Scientist: How does a nanobody grip a mostly helical surface where greasy side chains lie among acidic and other polar ones? The target is a glycosyl transferase family 3 N-terminal domain-containing protein from Gammaproteobacteria.

Target sequence: MQDDDIMTGEMLVEAVENQLADGNPIKVKETLMRLVMTGTPREEAIEMIACALSVEVFDVAKNEGEFNLKRYSENLDALPEMPWEADV

Starting nanobody: QLQLQESGPGLVKPSETLSLTCTVSGGSIDEGTYGWGWIRQPPGKGLEWIGHILGLVVKWYNPSLENRVTISVDTSKNQFSLKLSSVTAADTAVYYCARDRIIKGGILLIDVRGQGTLVTVSS

Structure prediction before any mutation:
Amino acid sequence: MQDDDIMTGEMLVEAVENQLADGNPIKVKETLMRLVMTGTPREEAIEMIACALSVEVFDVAKNEGEFNLKRYSENLDALPEMPWEADV
Amino acid sequence: QLQLQESGPGLVKPSETLSLTCTVSGGSIDEGTYGWGWIRQPPGKGLEWIGHILGLVVKWYNPSLENRVTISVDTSKNQFSLKLSSVTAADTAVYYCARDRIIKGGILLIDVRGQGTLVTVSS
Repeated sequence: MQDDDIMTGEMLVEAVENQLADGNPIKVKETLMRLVMTGTPREEAIEMIACALSVEVFDVAKNEGEFNLKRYSENLDALPEMPWEADV
Repeated sequence: QLQLQESGPGLVKPSETLSLTCTVSGGSIDEGTYGWGWIRQPPGKGLEWIGHILGLVVKWYNPSLENRVTISVDTSKNQFSLKLSSVTAADTAVYYCARDRIIKGGILLIDVRGQGTLVTVSS
């Protein structure tokens, strides 16, 4: 199995599903519920959450940054808007 | 400096849950730079990655073990743990806890590893 690239969309979705299963961070479940209740299909909402997660994972992998839970939470609150993409 | 030490029972009965704890000293498990994870080496075989946790909230597991693995963290004790359910003789191995970094391409680089602890699955 070729899955040593954890920055793929599939691996990021898996990480989001693990966050939902754990209930940690709770903001992920809250965000999923909000997006679904306001009209986003569950699969698309999961992909949007994975996009927000990717900001932190890429920062750790590429920029030697730290996983920033506050920034993750703020980006989750912005969904379905993705303000981090507007600048790149 | 940073040291990792595995602890837990060395003998586990088939069908039960293998449970290990890694105690971290000389550094904090709270930091978001590193992942914290588990690898193992069955007798006479190569190293096998089990899974890890990044930033206390991001978990990835080896797909071949995914249904049986849980990794958790106790930040108040600066510890993380492994539970592997429904064990068989194939799970007999030396188990290591490790600190890793994720680099470009999604590769995990282990930069600190514990001494390892043998867990034997036997009646």

Colleague: It has to bury nonpolar surface without leaving polar groups unpartnered. All the structures and binding effects we discuss are inferred by computation, not measured. Each trial alters the parent, the best design so far, and numbering is sequential along each chain, following no antibody scheme.

Scientist: What comes of serine in place of Thr33 in CDR1, with glycine in place of Val57 in CDR2?

Colleague: Predicted affinity falls sharply, and no reliable complex emerges. Binder Thr33 only grazes the target, whereas binder Val57 rests against target Asn24, Pro25 and Phe67, its backbone hydrogen-bonding to Gln19. Glycine probably sacrifices that packing and loosens the loop, though the mutations aren't separated.

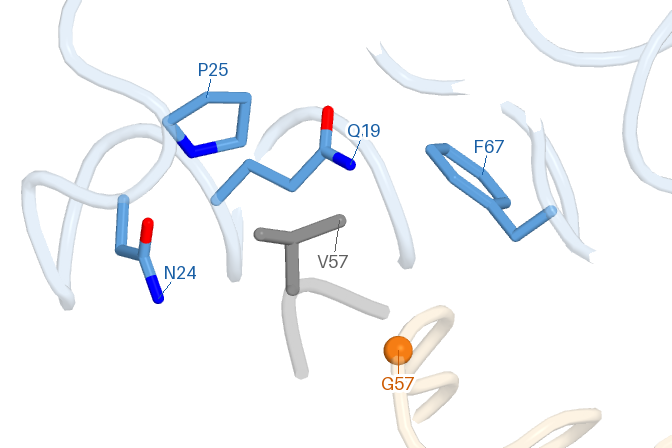
Glycine in place of binder Val57, with the old side chain gray, the new residue orange, and target Gln19, Asn24, Pro25 and Phe67 blue. Only one of the repeated predictions is pictured each time, with dashes for its possible hydrogen bonds; only those that persist from model to model count as bonds in the text.

Scientist: And arginine in place of Gly55 in CDR2, with proline in place of Arg101 in CDR3?

Colleague: The pair is expected to hurt badly. Originally these positions brush target Phe67 and Glu64, respectively; the variant can't be placed confidently. Arginine may crowd the site, or proline may distort CDR3.

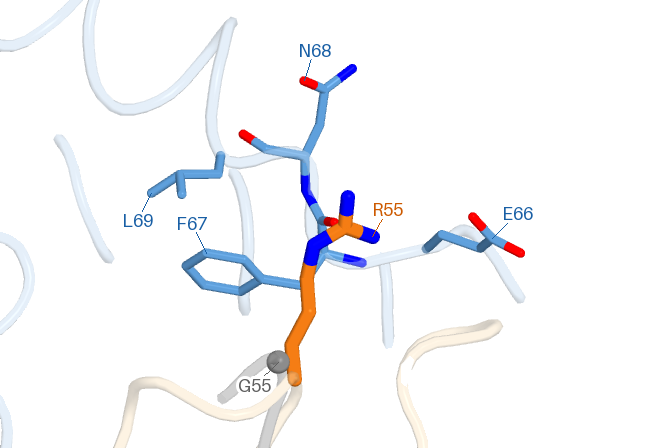
Arginine in place of binder Gly55, overlaid on the parent's pose beside target Glu66 and Phe67.

Scientist: What about methionine in place of binder Val57?

Colleague: This is expected to be a weaker binder, with an uncertain binding geometry. Methionine is also hydrophobic, so the surface around target Pro25 and Phe67 may prefer valine's short, branched shape.

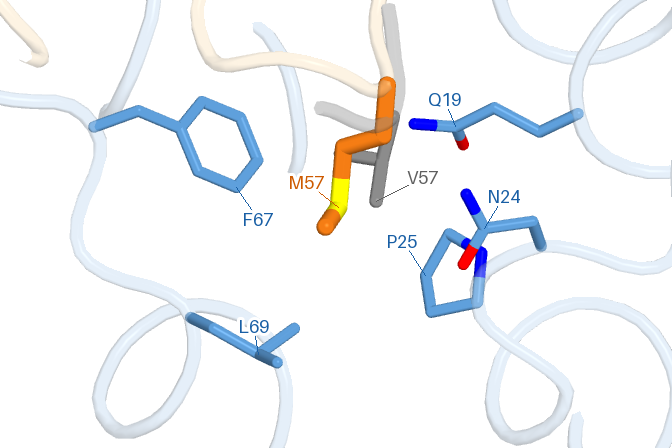
Methionine in place of binder Val57, near target Asn24, Pro25 and Phe67.

Scientist: How does threonine in place of Ile103 in CDR3 fare?

Colleague: Predicted affinity rises, making this the parent. Isoleucine skims target Ala61, and threonine skims Ala61 and Met7. The gains lie elsewhere: binder Val58 meets target Leu53, while binder Gly106 forms a backbone hydrogen bond with target Ile6 and binder Leu108 packs against it. Perhaps the smaller, more polar residue lets the loop settle differently.

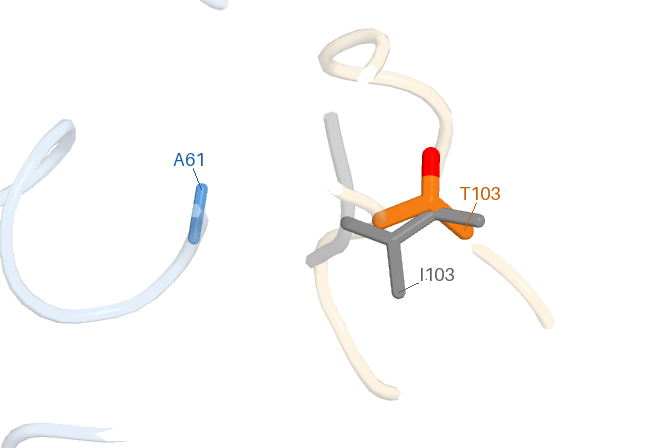
Threonine in place of binder Ile103, beside target Ala61.

Scientist: Suppose we have serine in place of Gly55 and, in CDR3, asparagine in place of Gly105 and leucine in place of Gly106?

Colleague: Together they are predicted to be damaging. Binder Ser55 packs more closely on target Phe67, and binder Asn105 makes only light contact. Binder Leu106 reaches target Met7 but gives up the backbone bond to target Ile6, which also loses binder Trp60, Ile102 and Leu108. Those losses plausibly outweigh the gains.

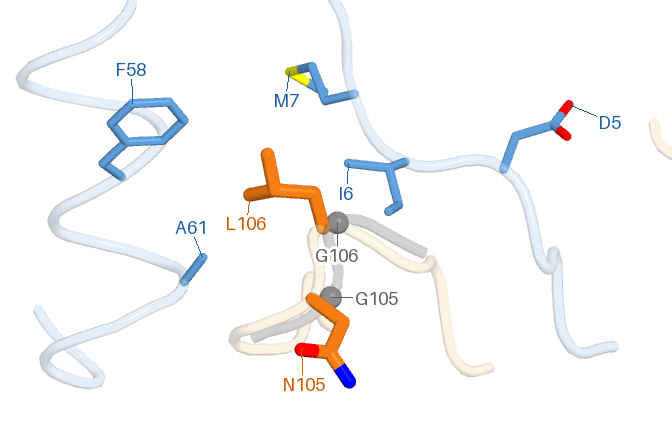
Leucine in place of binder Gly106 and asparagine in place of Gly105, near target Ile6 and Met7.

Scientist: What about serine in place of Thr33, with proline in place of Lys104 in CDR3?

Colleague: That is expected to help, and both are carried forward. Serine keeps threonine's glancing contacts with target Val60, Gly65 and Glu66. Lysine lies against target Lys62, whereas proline just brushes it, Met7 and Ala61. Removing a positive charge there or stiffening the loop could contribute, but the contacts don't settle it.

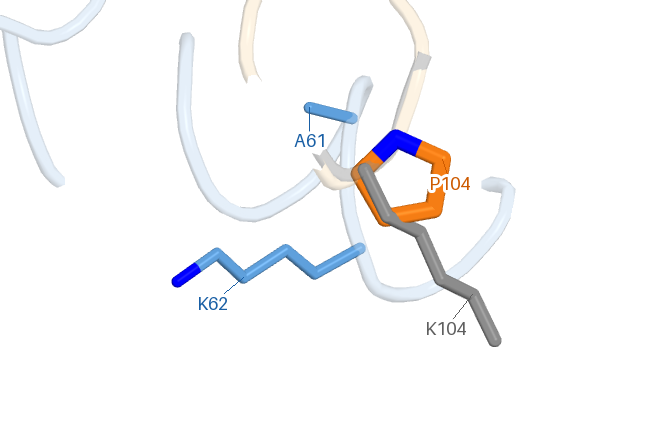
Proline in place of binder Lys104, beside target Ala61 and Lys62.

Scientist: And leucine in place of Gly106 by itself?

Colleague: Predicted affinity decreases. Leucine lies against target Met7 and Met11, and some contacts appear elsewhere, including binder Trp60 with target Val57. However, target Ile6 again loses its backbone bond and its packing with binder Trp60 and Ile102. In this parent, that seems a poor exchange.

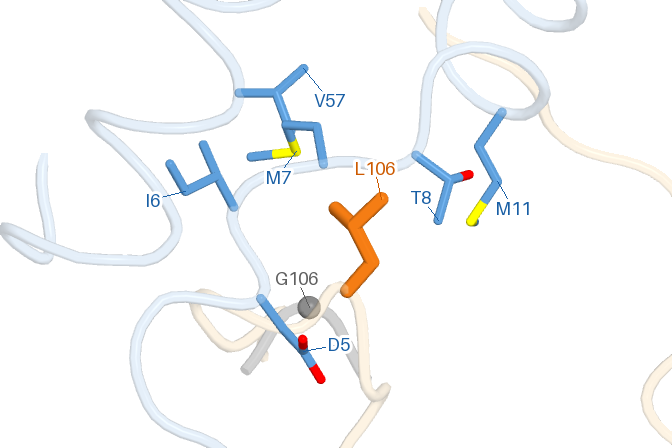
Leucine in place of binder Gly106, near target Ile6, Met7 and Met11.

Scientist: What if CDR2 has phenylalanine in place of Trp60 and arginine in place of Tyr61, alongside arginine in place of Gly106?

Colleague: That is expected to be a much weaker binder, with no dependable pose. In the parent, Trp60 covers target Ile6, Met11 and Ala15 and hydrogen-bonds to Met11's backbone, while binder Tyr61 leans on target Asn18. These contacts are all at risk, along with binder Gly106's backbone bond, so no single mutation takes the blame.

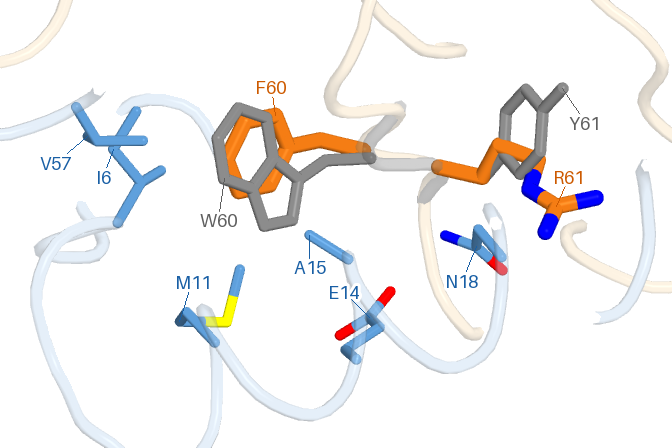
Phenylalanine in place of binder Trp60 and arginine in place of Tyr61, overlaid on the parent's pose near target Met11, Ala15 and Asn18.

Scientist: And phenylalanine in place of Trp60, with leucine in place of Gly105?

Colleague: Predicted affinity falls steeply, and the complex is again unresolved. Phenylalanine lacks the ring NH that tryptophan offers to target Met11. That may be the cause, although leucine could also strain the loop where glycine skims target Asp5 and Met7.

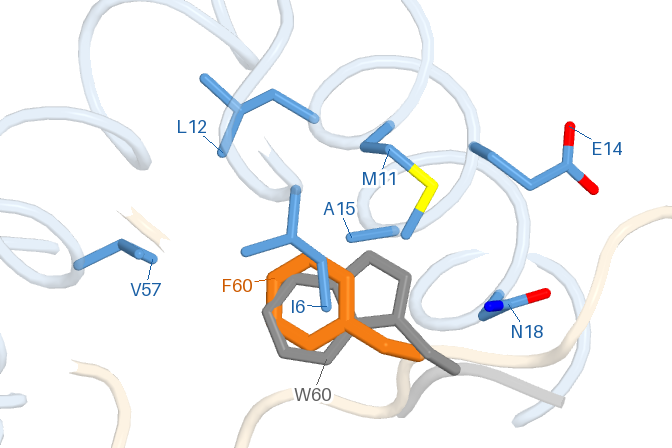
Phenylalanine in place of binder Trp60, near target Ile6, Met11 and Ala15.

Scientist: Within CDR3, what about tryptophan in place of Ile102 and serine in place of Pro104?

Colleague: They are expected to hurt. Tryptophan keeps isoleucine's partners, target Ile6 and Ala61, and adds Met7 and Val60, while serine only grazes Ala61. But binder Gly106 and Leu108 let go of target Ile6, and binder Leu56 loses its backbone bond to target Asn24. Extra bulk or lost rigidity may shift the loops.

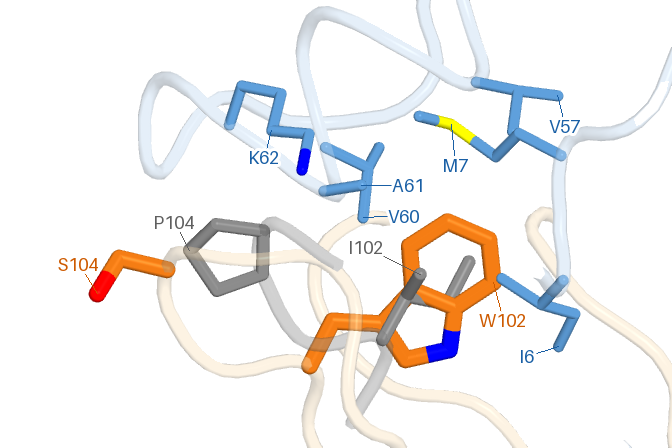
Tryptophan in place of binder Ile102 and serine in place of Pro104, near target Ile6, Met7, Val60 and Ala61.

Scientist: What does leucine in place of Ile110 in CDR3 do?

Colleague: It is predicted to be tolerated, with little change, so the parent stays. Neither residue touches the target consistently, which probably explains it.

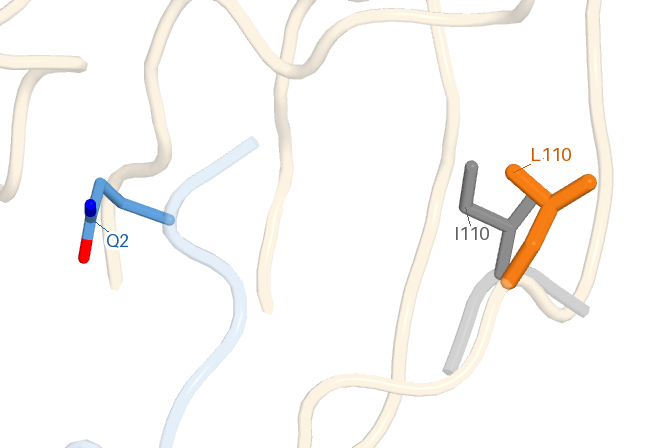
Leucine in place of binder Ile110, with target Gln2.

Scientist: And lysine in place of Trp60?

Colleague: This is predicted to be severely damaging, leaving no trustworthy pose. Here the mutation stands alone. A flexible, charged chain is presumably a poor substitute for a broad ring over nonpolar target Ile6, Met11 and Ala15.

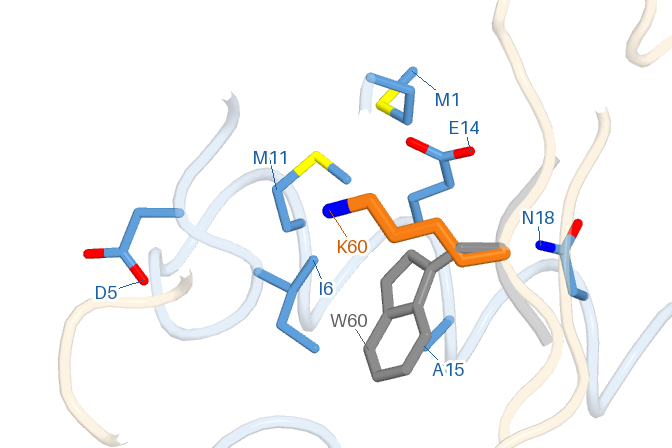
Lysine in place of binder Trp60, overlaid on the parent's pose near target Ile6, Met11 and Ala15.

Scientist: How about isoleucine in place of Val58 in CDR2?

Colleague: Predicted affinity falls. Both residues sit against target Leu53 and Phe67, but binder Leu54 loses its own contact with Phe67. The extra carbon may nudge that neighbour away.

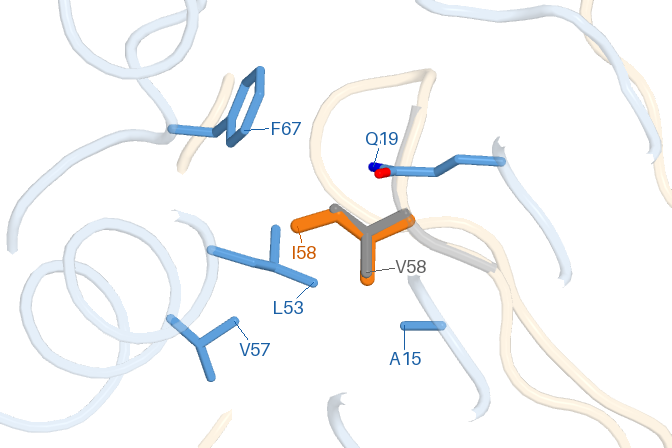
Isoleucine in place of binder Val58, beside target Leu53 and Phe67.

Scientist: What follows from asparagine in place of Glu31 in CDR1, plus glycine in place of Asp100 and leucine in place of Gly106 in CDR3?

Colleague: Predicted affinity increases greatly, and this becomes the parent. Asparagine removes a negative charge near target Glu66, probably easing repulsion. Leucine trades the backbone bond with target Ile6 for broad packing across target Thr8, Met11, Leu12, Val57 and Phe58. Binder Leu54 and Trp60 also gain target Val57, though some contacts disappear, including binder Leu56's bond to target Asn24.

Since leucine alone is expected to hurt, context evidently matters. Neither residue at binder position 100 has a steady target partner, but glycine might let the loop seat leucine more deeply. No variant isolates that effect.

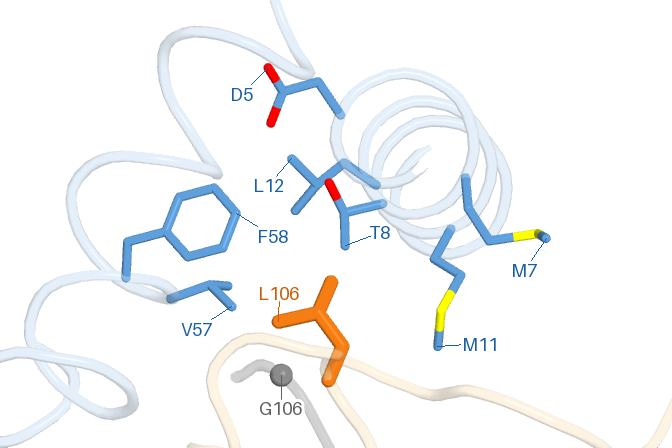
Leucine in place of binder Gly106, among target Thr8, Met11, Leu12, Val57 and Phe58.

Scientist: What about phenylalanine in place of Gly32 in CDR1, with asparagine in place of both Lys59 and Tyr61 in CDR2?

Colleague: The set is expected to hurt greatly, and no convincing complex forms. Binder Gly32 normally pairs backbones with target Phe67, where a ring may not fit. Binder Lys59 makes a salt bridge to target Asp22 that neutral asparagine cannot, and binder Tyr61 packs against target Asn18. Any of these could matter.

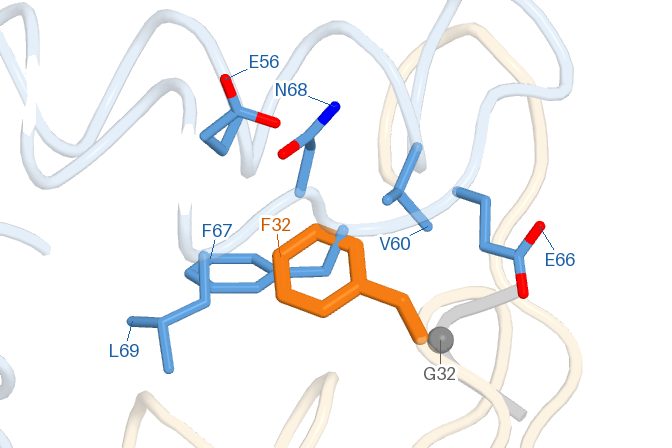
Phenylalanine in place of binder Gly32, overlaid on the parent's pose near target Glu66 and Phe67.

Scientist: And isoleucine in place of Leu54 and valine in place of Leu56 in CDR2, with isoleucine in place of Leu106?

Colleague: Predicted affinity decreases sharply. Binder Leu54's packing against target Val57, Val60 and Phe67 dwindles to glancing contact, and binder Ile106 retains only target Met11. Binder position 56 grazes target Asn24 either way. Branching nearer the backbone seems to spoil the fit despite the similar chemistry.

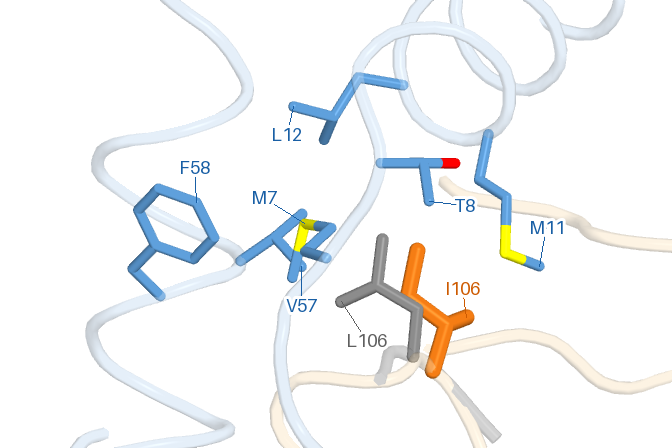
Isoleucine in place of binder Leu106, near target Met11, Leu12 and Phe58.

Scientist: What about tryptophan in place of Leu54, with glutamate in place of Tyr61?

Colleague: The result is expected to be a far weaker binder. Tryptophan keeps leucine's partners and adds target Glu56, but binder Trp60 loses target Val57 and binder Leu106 loses target Phe58. Glutamate keeps tyrosine's backbone bond to target Glu14 while dropping the Asn18 packing. Crowding and an added acid near Glu14 are both plausible causes.

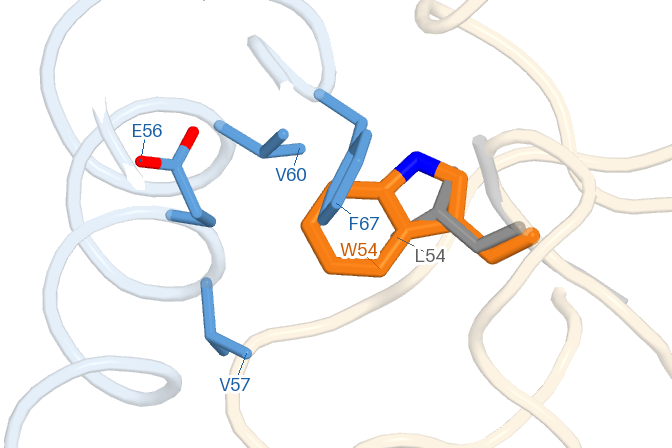
Tryptophan in place of binder Leu54, beside target Glu56, Val57, Val60 and Phe67.

Scientist: How does leucine in place of Ile102 compare?

Colleague: Predicted affinity is essentially unchanged, and the parent is kept. Isoleucine now only skims target Val60 and Ala61; leucine rests more fully on Ala61, apparently to little effect.

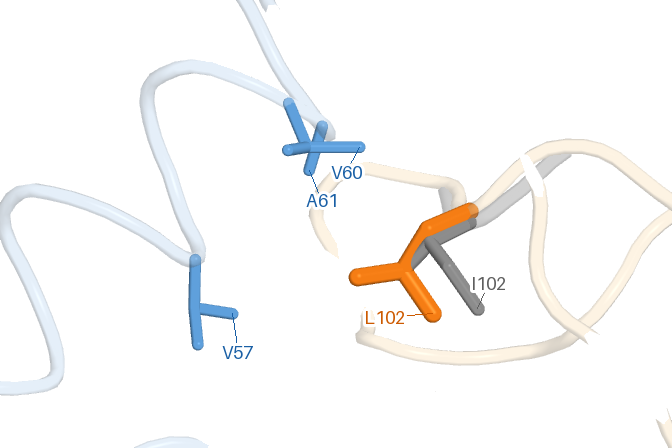
Leucine in place of binder Ile102, near target Val57, Val60 and Ala61.

Scientist: And arginine in place of Asn31, tyrosine in place of Leu54 and leucine in place of Pro104?

Colleague: They are predicted to be very damaging. Asparagine brushes target Glu66, but arginine finds no steady partner despite its opposite charge. Tyrosine preserves leucine's packing and adds a hydrogen bond to target Phe67's backbone, while binder position 104 moves from target Lys62 to Ala61. The contacts don't explain so large a loss; ring bulk or a looser CDR3 might.

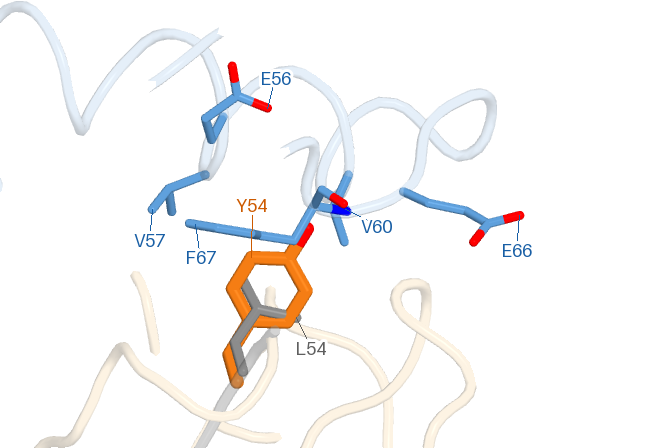
Tyrosine in place of binder Leu54, beside target Val57, Val60 and Phe67.

Scientist: Which design ranks highest overall?

Colleague: The one carrying Asn31, Ser33, Gly100, Thr103, Pro104 and Leu106. It is expected to be a much stronger binder than the start, and its interface is modelled with confidence.

Its sequence: QLQLQESGPGLVKPSETLSLTCTVSGGSIDNGSYGWGWIRQPPGKGLEWIGHILGLVVKWYNPSLENRVTISVDTSKNQFSLKLSSVTAADTAVYYCARGRITPGLILLIDVRGQGTLVTVSS

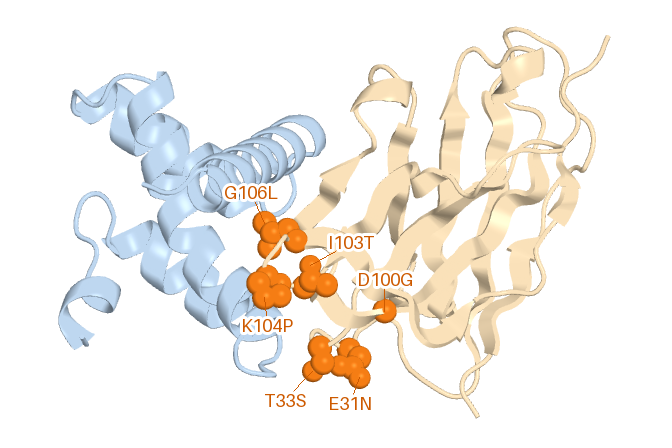
The whole final complex, with the target pale blue, the binder pale orange and side chains that differ from the start as orange spheres.

Scientist: So what does this target want from a binder?

Colleague: The predictions favor closely fitted hydrophobic side chains in CDR2: leucine at 54 and valines at 57 and 58 around target Phe67, and tryptophan at 60 to cover and hydrogen-bond with target Met11. In CDR3 they favor leucine at 106, reaching target Leu12 and Phe58, but only in the company of binder Asn31 and Gly100. Binder Thr103 and Pro104 may help shape that loop.

Around this core, they favor keeping binder Gly32 against target Phe67's backbone, binder Lys59 opposite target Asp22, binder Tyr61 on target Asn18, and a neutral residue near target Glu66, although these positions are only changed in combinations. They argue against replacing binder Trp60, resizing the two valines, and probably putting aromatic rings at 54 or isoleucine at 54 or 106. Extra contacts at one position are not expected to help when they cost its neighbours theirs.